User: Here is the target, the fourth winged-helix domain of bacterial elongation factor SelB: MQVPSPDELINTLKLDRNTARKIIQLMVKENALVKISDDMLIHRATVDKLIADVKALKSKNPKMGVGEFKDLTGVSRKFAIPLLEYLDRQRVTRRVGDERMIL
And the starting 85-residue minibinder: SFEEQSKRFKDPKKRERAKILFRAIQEVPGGPEEKRELFNVAMILVESGDRRALRIFARELLEYADKMKPETREALEALYRELSQ

Predicted complex (target, then binder):
């Protein structure tokens, strides 16, 4: 009996491991889930509400700190930072020092 | 257990959908890490009530219907039909 090559073992394991990745990638492609970071997925409706709630703050005060964001969303600091960085990439906010300007 | 986790949903419709999806996920190919990711997605989708997203997810799981127990496949097919109305 010959020992399988490293490539044969990798190909077999990759096929079995790809089920979740394939489905999750489709859910992101179909805009049902949003990839906030490498480790963080949330539902599109939650993202849309977040963006709308943040934009609604602009008329009161276009400067938003992490504390105000946490009060708005109810998330812990662990989740607040990735969400704020996502908002920066989406041009909803721009980082200025320790705060964000709502664009 | 994953069936036990479906009981976290107070809404009976959400609970039944979670139960169906969790059983199907247990029966598709994949290791424990990949199945945990699928359970997390199912939790998000069931909580959201997003019928379109749930339909797409069920359709993708049904690609593995031949790996499922008949009861699991039948329940998932019925859910897919309901979501397609």
């Amino acid at each position: 009996m010959q020992v399988p090559s490293p490539d044969e073992l990798i190909n077999t394991l990759k096929l079995d491991r790809n089920t979740a990745r394939k489905i999750i990638q489709l859910m992101v492609k179909e805009n049902a889930l949003v990839k906030i970071s490498d480790d963080m997925l949330i539902h599109r409706a939650t993202v849309d509400k977040l963006i709308a709630d943040v934009k609604a703050l602009k008329s009161k005060n276009p400067k938003m700190g992490v504390g105000e964001f946490k009060d708005l969303t109810g998330v812990s600091r662990k989740f607040a930072i990735p969400l704020l960085e996502y908002l920066d990439r989406q041009r909803v906010t721009r980082r200025v020092g320790d705060e964000r300007m709502i664009l | 257990s994953f069936e036990e986790q479906s009981k976290r949903f107070k809404d009976p419709k959400k609970r039944e959908r979670a139960k169906i999806l969790f059983r199907a996920i247990q029966e598709v190919p994949g290791g424990p890490e990949e199945k945990r990711e699928l359970f997390n997605v199912a939790m998000i989708l069931v909580e959201s009530g997003d019928r379109r997203a749930l339909r797409i997810f069920a359709r993708e799981l049904l690609e593995y219907a031949d790996k499922m127990k008949p009861e699991t496949r039948e329940a998932l097919e019925a859910l897919y039909r309901e979501l397609s109305q």
Where do they meet?

Expert: The binder's third and fourth helices cover a target helix bearing Ala20, Ile23, Ile24, Leu26, Met27 and Glu30, plus the target's strand residues Leu33 and His43. All structures and binding effects here are computed, and none has been tested experimentally.

User: The first round makes D50G and E60Y in the binder. Asp50 hydrogen-bonds to target His43, and Glu60 rests on target Ile23 and Leu26. What happens?

Expert: The modelled interface deteriorates sharply, leaving no reliable pose. Glycine cannot make that side-chain hydrogen bond and tyrosine may crowd the helix, so either could be responsible.

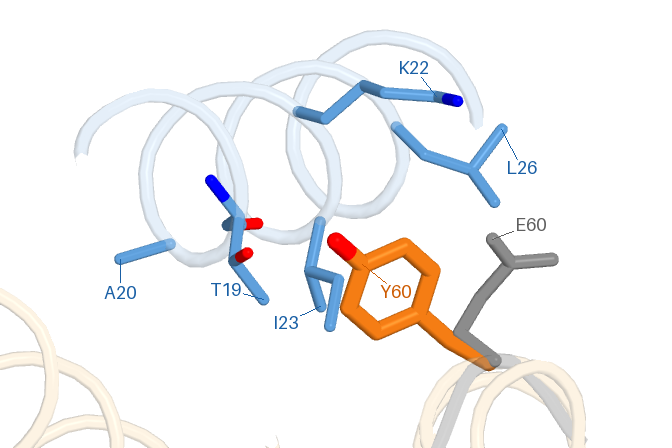
E60Y overlaid on the earlier pose near Ile23 and Leu26, with the old side chain gray, the new one orange and target residues blue. In every panel, a dashed line is a polar contact in that particular model; the discussion ignores those that don't recur across predictions.

User: Back on the starting design, what about E37K, I44N and F57L? Glu37 grazes target Ala20 and Ile24, Ile44 lies against target His43, and Phe57 against target Ile23.

Expert: Computed binding goes down steeply, and the binder cannot be placed with confidence. Lost hydrophobic surface at 44 and 57 is a plausible cause, as is the charge reversal.

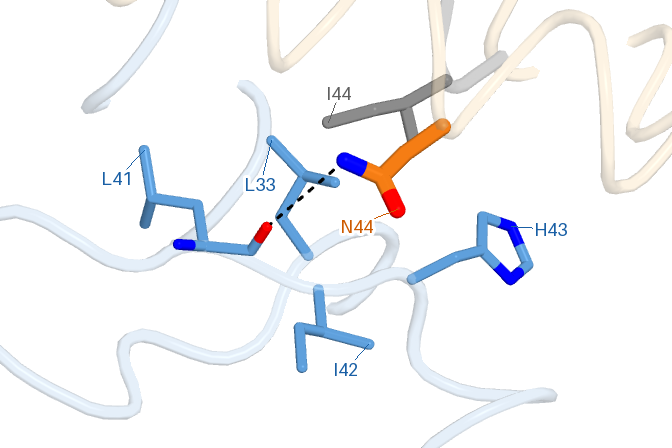
I44N beside target Leu33, Leu41 and His43.

User: And G30Q with L45I? Loop residue Gly30 has no stable contact, while Leu45 brushes target Met27, Leu33 and His43.

Expert: The pair underperforms in silico. Gln30 hydrogen-bonds to target Thr19 and the Asp16 backbone, Ile45 packs on target Met27, and binder Glu63 gains a salt bridge to target Lys22. These gains don't explain the decline, though the loop may need glycine's flexibility.

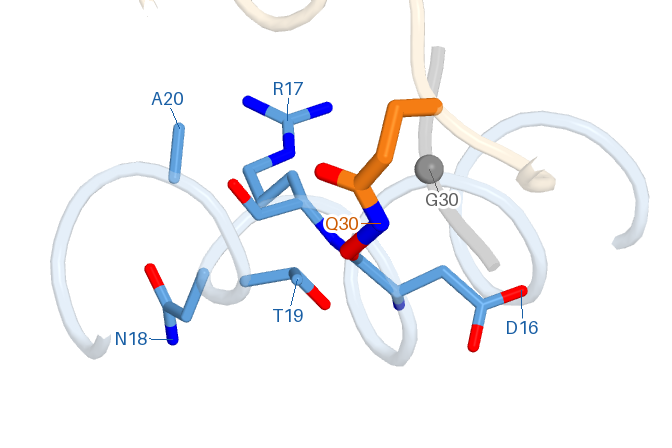
G30Q near target Asp16, Arg17 and Thr19.

User: How do I44L, F57H and R59K fare? Ile44 and Phe57 meet target His43 and Ile23, and Arg59 has no lasting partner.

Expert: They are computed to be highly unfavorable, with no trustworthy pose. Polar histidine against the target's hydrophobic Ile23 is a suspect, but isn't tested alone.

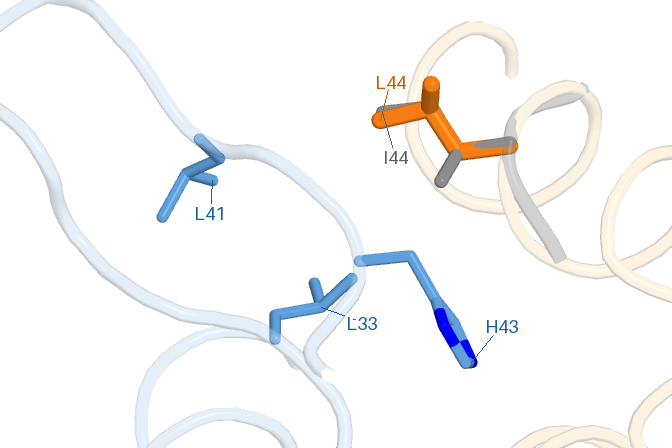
I44L superimposed on the earlier pose by target Leu33, Leu41 and His43.

User: Next come E34T, R59K and L61Q. Glu34 sits on target Ala20, Arg59 is free, and Leu61 skims target Ile23.

Expert: The modelled interaction gets weaker. Thr34 only grazes target Thr19 and Ala20, Lys59 stays free, and Gln61 still skims Ile23. Replacing leucine with a polar residue might loosen the binder's own packing.

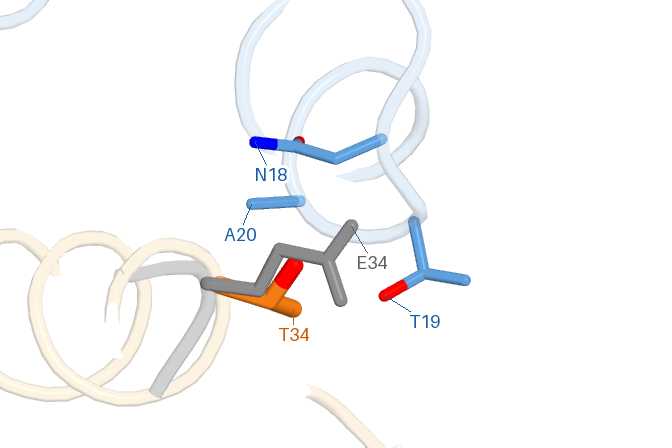
E34T near target Thr19 and Ala20, with the old binder overlaid on the new pose.

User: What of E34M, L38F and Y64F? Glu34 touches target Ala20, Leu38 covers target Ala20 and Ile23, and Tyr64 leans on target Thr19.

Expert: This set underperforms badly in silico, and its placement is uncertain. A rigid ring at 38 may not fit where leucine does, although the other mutations could contribute.

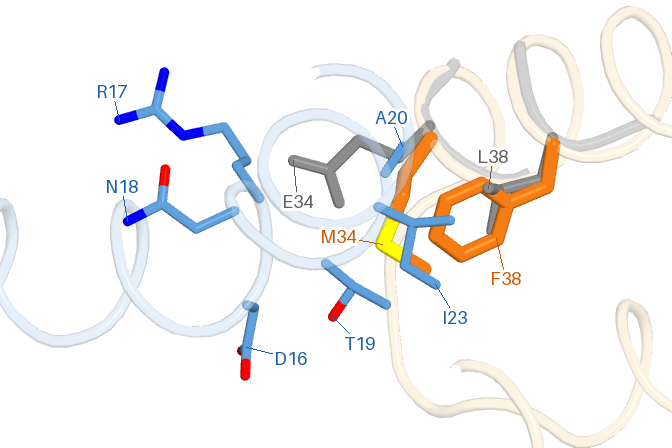
L38F and E34M laid onto the earlier pose near target Ala20 and Ile23.

User: Take E37W, L45V and R52Q. Glu37 and Leu45 touch the target lightly, while Arg52 forms a salt bridge with target Glu30 and hydrogen-bonds to its backbone.

Expert: Computed binding goes down a long way, and no dependable pose emerges. Neutral glutamine cannot keep the salt bridge, and tryptophan's bulk may add to the cost.

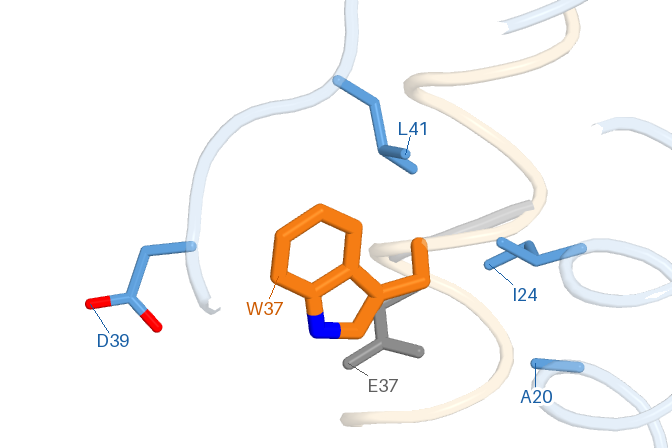
E37W overlaid on the earlier pose by target Ala20, Ile24 and Leu41.

User: Suppose E34T is paired with I44L, changing the residues on target Ala20 and His43?

Expert: Computed binding is essentially unchanged, so the starting design stays. Thr34 hydrogen-bonds to target Asp16, and Leu44 shifts onto target Leu33. Their tolerance here suggests that their companions caused the earlier losses.

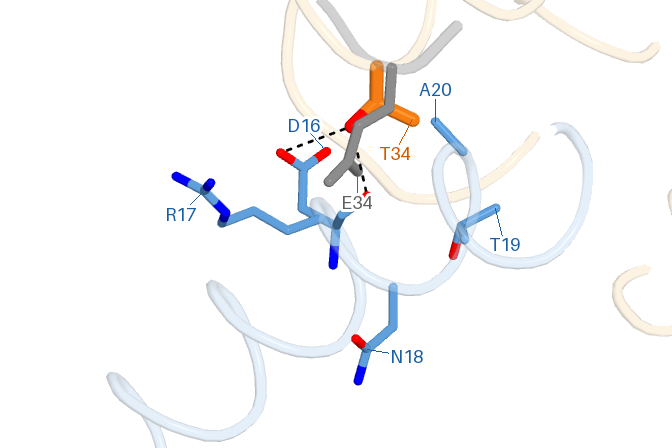
E34T beside target Asp16 and Ala20.

User: And E34Q with A53I? Glu34 rests on target Ala20, and Ala53 just reaches target Met27 and Ala32.

Expert: The modelled interface deteriorates severely, without a credible pose. Since glutamine resembles glutamate in size and threonine can be tolerated at 34, crowding by Ile53 seems the likelier cause.

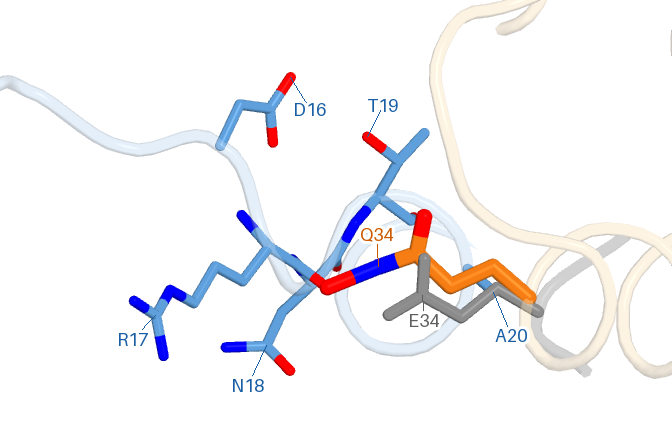
E34Q near target Asp16, Arg17 and Ala20.

User: What do V28F and E60R do? Val28 brushes target Thr19, and Glu60 lies across target Ile23 and Leu26.

Expert: They perform on a par with the best design so far and aren't kept. Phe28 spreads over target Thr19, Ala20 and Ile23, and binder Glu37 gains a salt bridge to target Arg21. Arg60 retains glutamate's contacts, hinting that the side chain's carbon stem matters more there than its charge.

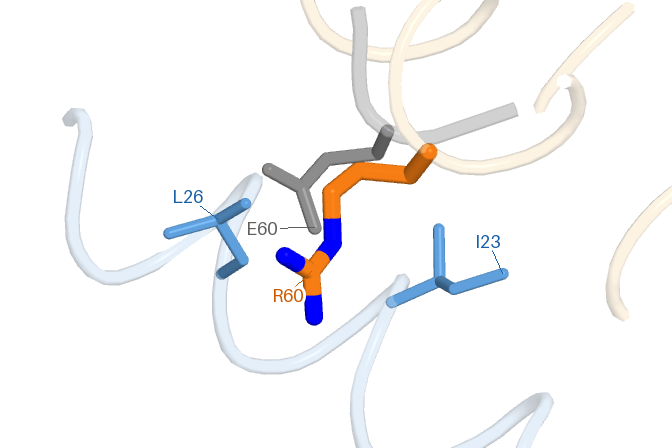
E60R against target Ile23 and Leu26.

User: Consider D11N, D50N and R52K. Asp11 has no steady contact, Asp50 bonds to target His43, and Arg52 to target Glu30.

Expert: The modelled interaction gets much weaker, and the pose is unresolved. Though conservative, these mutations remove Asp50's charge and Arg52's forked hydrogen-bonding tip, so the polar contacts may demand precise chemistry.

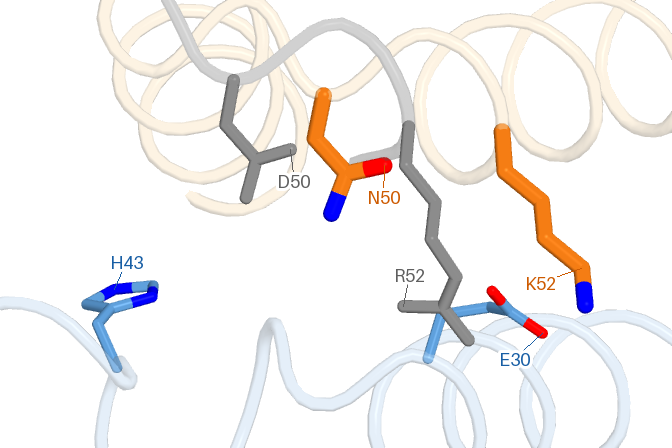
D50N and R52K by target His43 and Glu30.

User: How about L38A, L45M and F57W? Leu38 and Phe57 share target Ile23, and Leu45 lightly meets target Met27, Leu33 and His43.

Expert: The combination is computed to be strongly unfavorable, yielding no convincing pose. Alanine could leave a hollow while tryptophan overfills the space nearby.

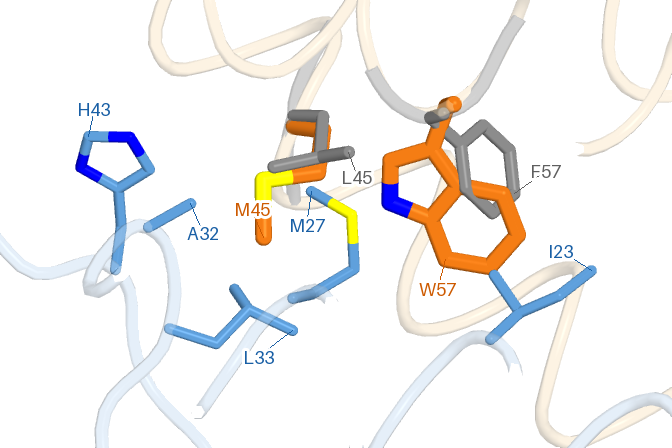
L45M and F57W superimposed on the earlier pose near target Ile23, Met27 and Leu33.

User: Then E60Q and Y64F, where Glu60 contacts target Ile23 and Leu26, and Tyr64 contacts target Thr19?

Expert: The modelled interface improves, making this the best design so far. Both residues keep the same partners. Shedding a charge and a hydroxyl may make them easier to bury against this largely nonpolar surface, though their contributions can't be separated.

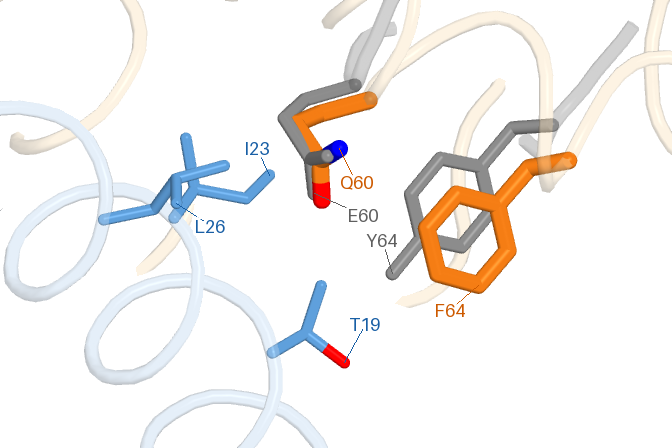
E60Q and Y64F beside target Thr19, Ile23 and Leu26.

User: Building on that, what about Q5R and K69S? Neither Gln5 nor Lys69 has a stable target contact.

Expert: The pair outperforms in silico, and both mutations are carried forward. Arg5 and Ser69 also lack steady partners, so contacts don't explain the gain.

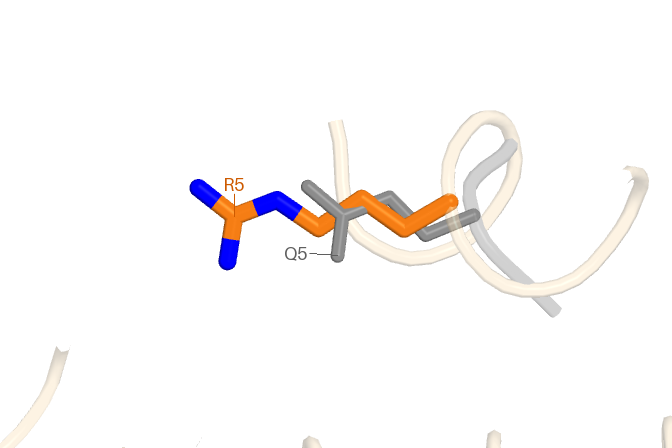
Q5R, with no target residue close enough to show.

User: Now add P29R and L38N. Pro29 rests on target Asp16, and Leu38 on target Ala20 and Ile23.

Expert: Computed binding goes down drastically, and no pose is well supported. Asparagine probably suits that hydrophobic patch poorly, and losing proline may relax the loop.

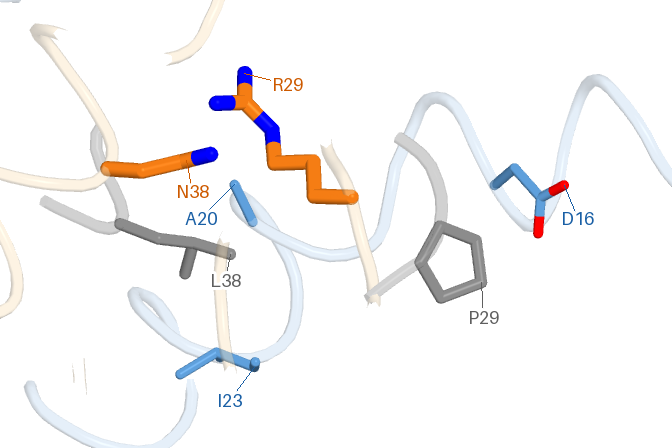
P29R and L38N overlaid on the earlier pose near target Asp16, Ala20 and Ile23.

User: What follows from F2E, M43F and E63K? None of the old residues holds a steady target contact.

Expert: The modelled interaction gets much stronger, and all three are kept. Glu2 and Phe43 have no steady partners, and Lys63 only grazes target Leu13. Elsewhere, binder Pro29 gains a backbone hydrogen bond with target Leu15, Glu34 packs on target Leu15 and Asp16, and Leu38 leaves target Ala20. The mutations may act indirectly, seating the binder against this target loop.

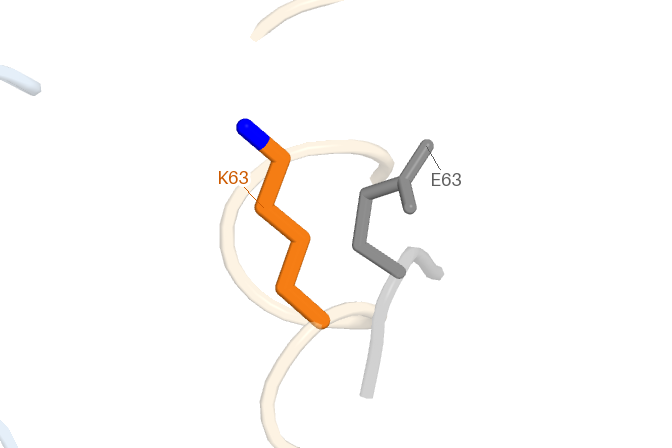
E63K, with no target residue near enough to be drawn.

User: And L45F, D50E and K67Q on that design? Leu45 packs on target Leu33, Asp50 bonds to target His43, and Lys67 to the target's Asn11 backbone.

Expert: The modelled interface deteriorates greatly, with no secure pose. Larger side chains at 45 and 50 may disturb the fit against the strands, and glutamine may miss the backbone bond.

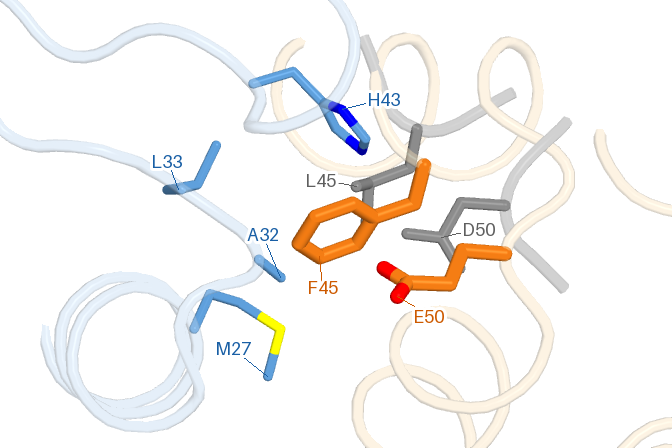
L45F and D50E laid onto the earlier pose by target Met27, Leu33 and His43.

User: Which design comes out best overall?

Expert: The one carrying F2E, Q5R, M43F, E60Q, E63K, Y64F and K69S: SEEERSKRFKDPKKRERAKILFRAIQEVPGGPEEKRELFNVAFILVESGDRRALRIFARQLLKFADKMSPETREALEALYRELSQ
It far outperforms the start in silico, with a confidently predicted interface.

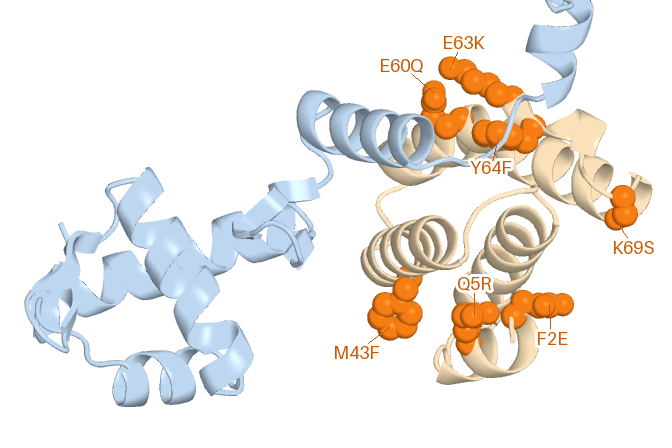
The final complex, with the target pale blue, the binder pale orange and side chains that differ from the start as orange spheres.

User: So what does this target want from a binder?

Expert: The predictions favor a hydrophobic center, with binder Leu38, Val41, Ile56 and Phe57 covering target Ile23, Ile24, Leu26 and Met27. Against the target's strands they favor aliphatic residues at 44 and 45, with leucine tolerated at 44. Polar contacts sit alongside: binder Asp50 to target His43, and binder Arg52 to target Glu30.

At the other end, they favor neutral Gln60 on target Ile23 and Leu26, together with Phe64, which finally lies on target Leu13, Lys14, Leu15 and Thr19. Binder Pro29 and Glu34 engage the same loop, and Lys67 reaches the target's Asn11 backbone.

They argue against resizing or adding polarity at binder positions 38 and 57, replacing Leu45, Asp50 or Arg52, and enlarging Ala53. Those cautions all come from combined mutations, so individual blame remains uncertain. Extra contacts alone do not ensure better computed binding, and positions away from the interface can matter too.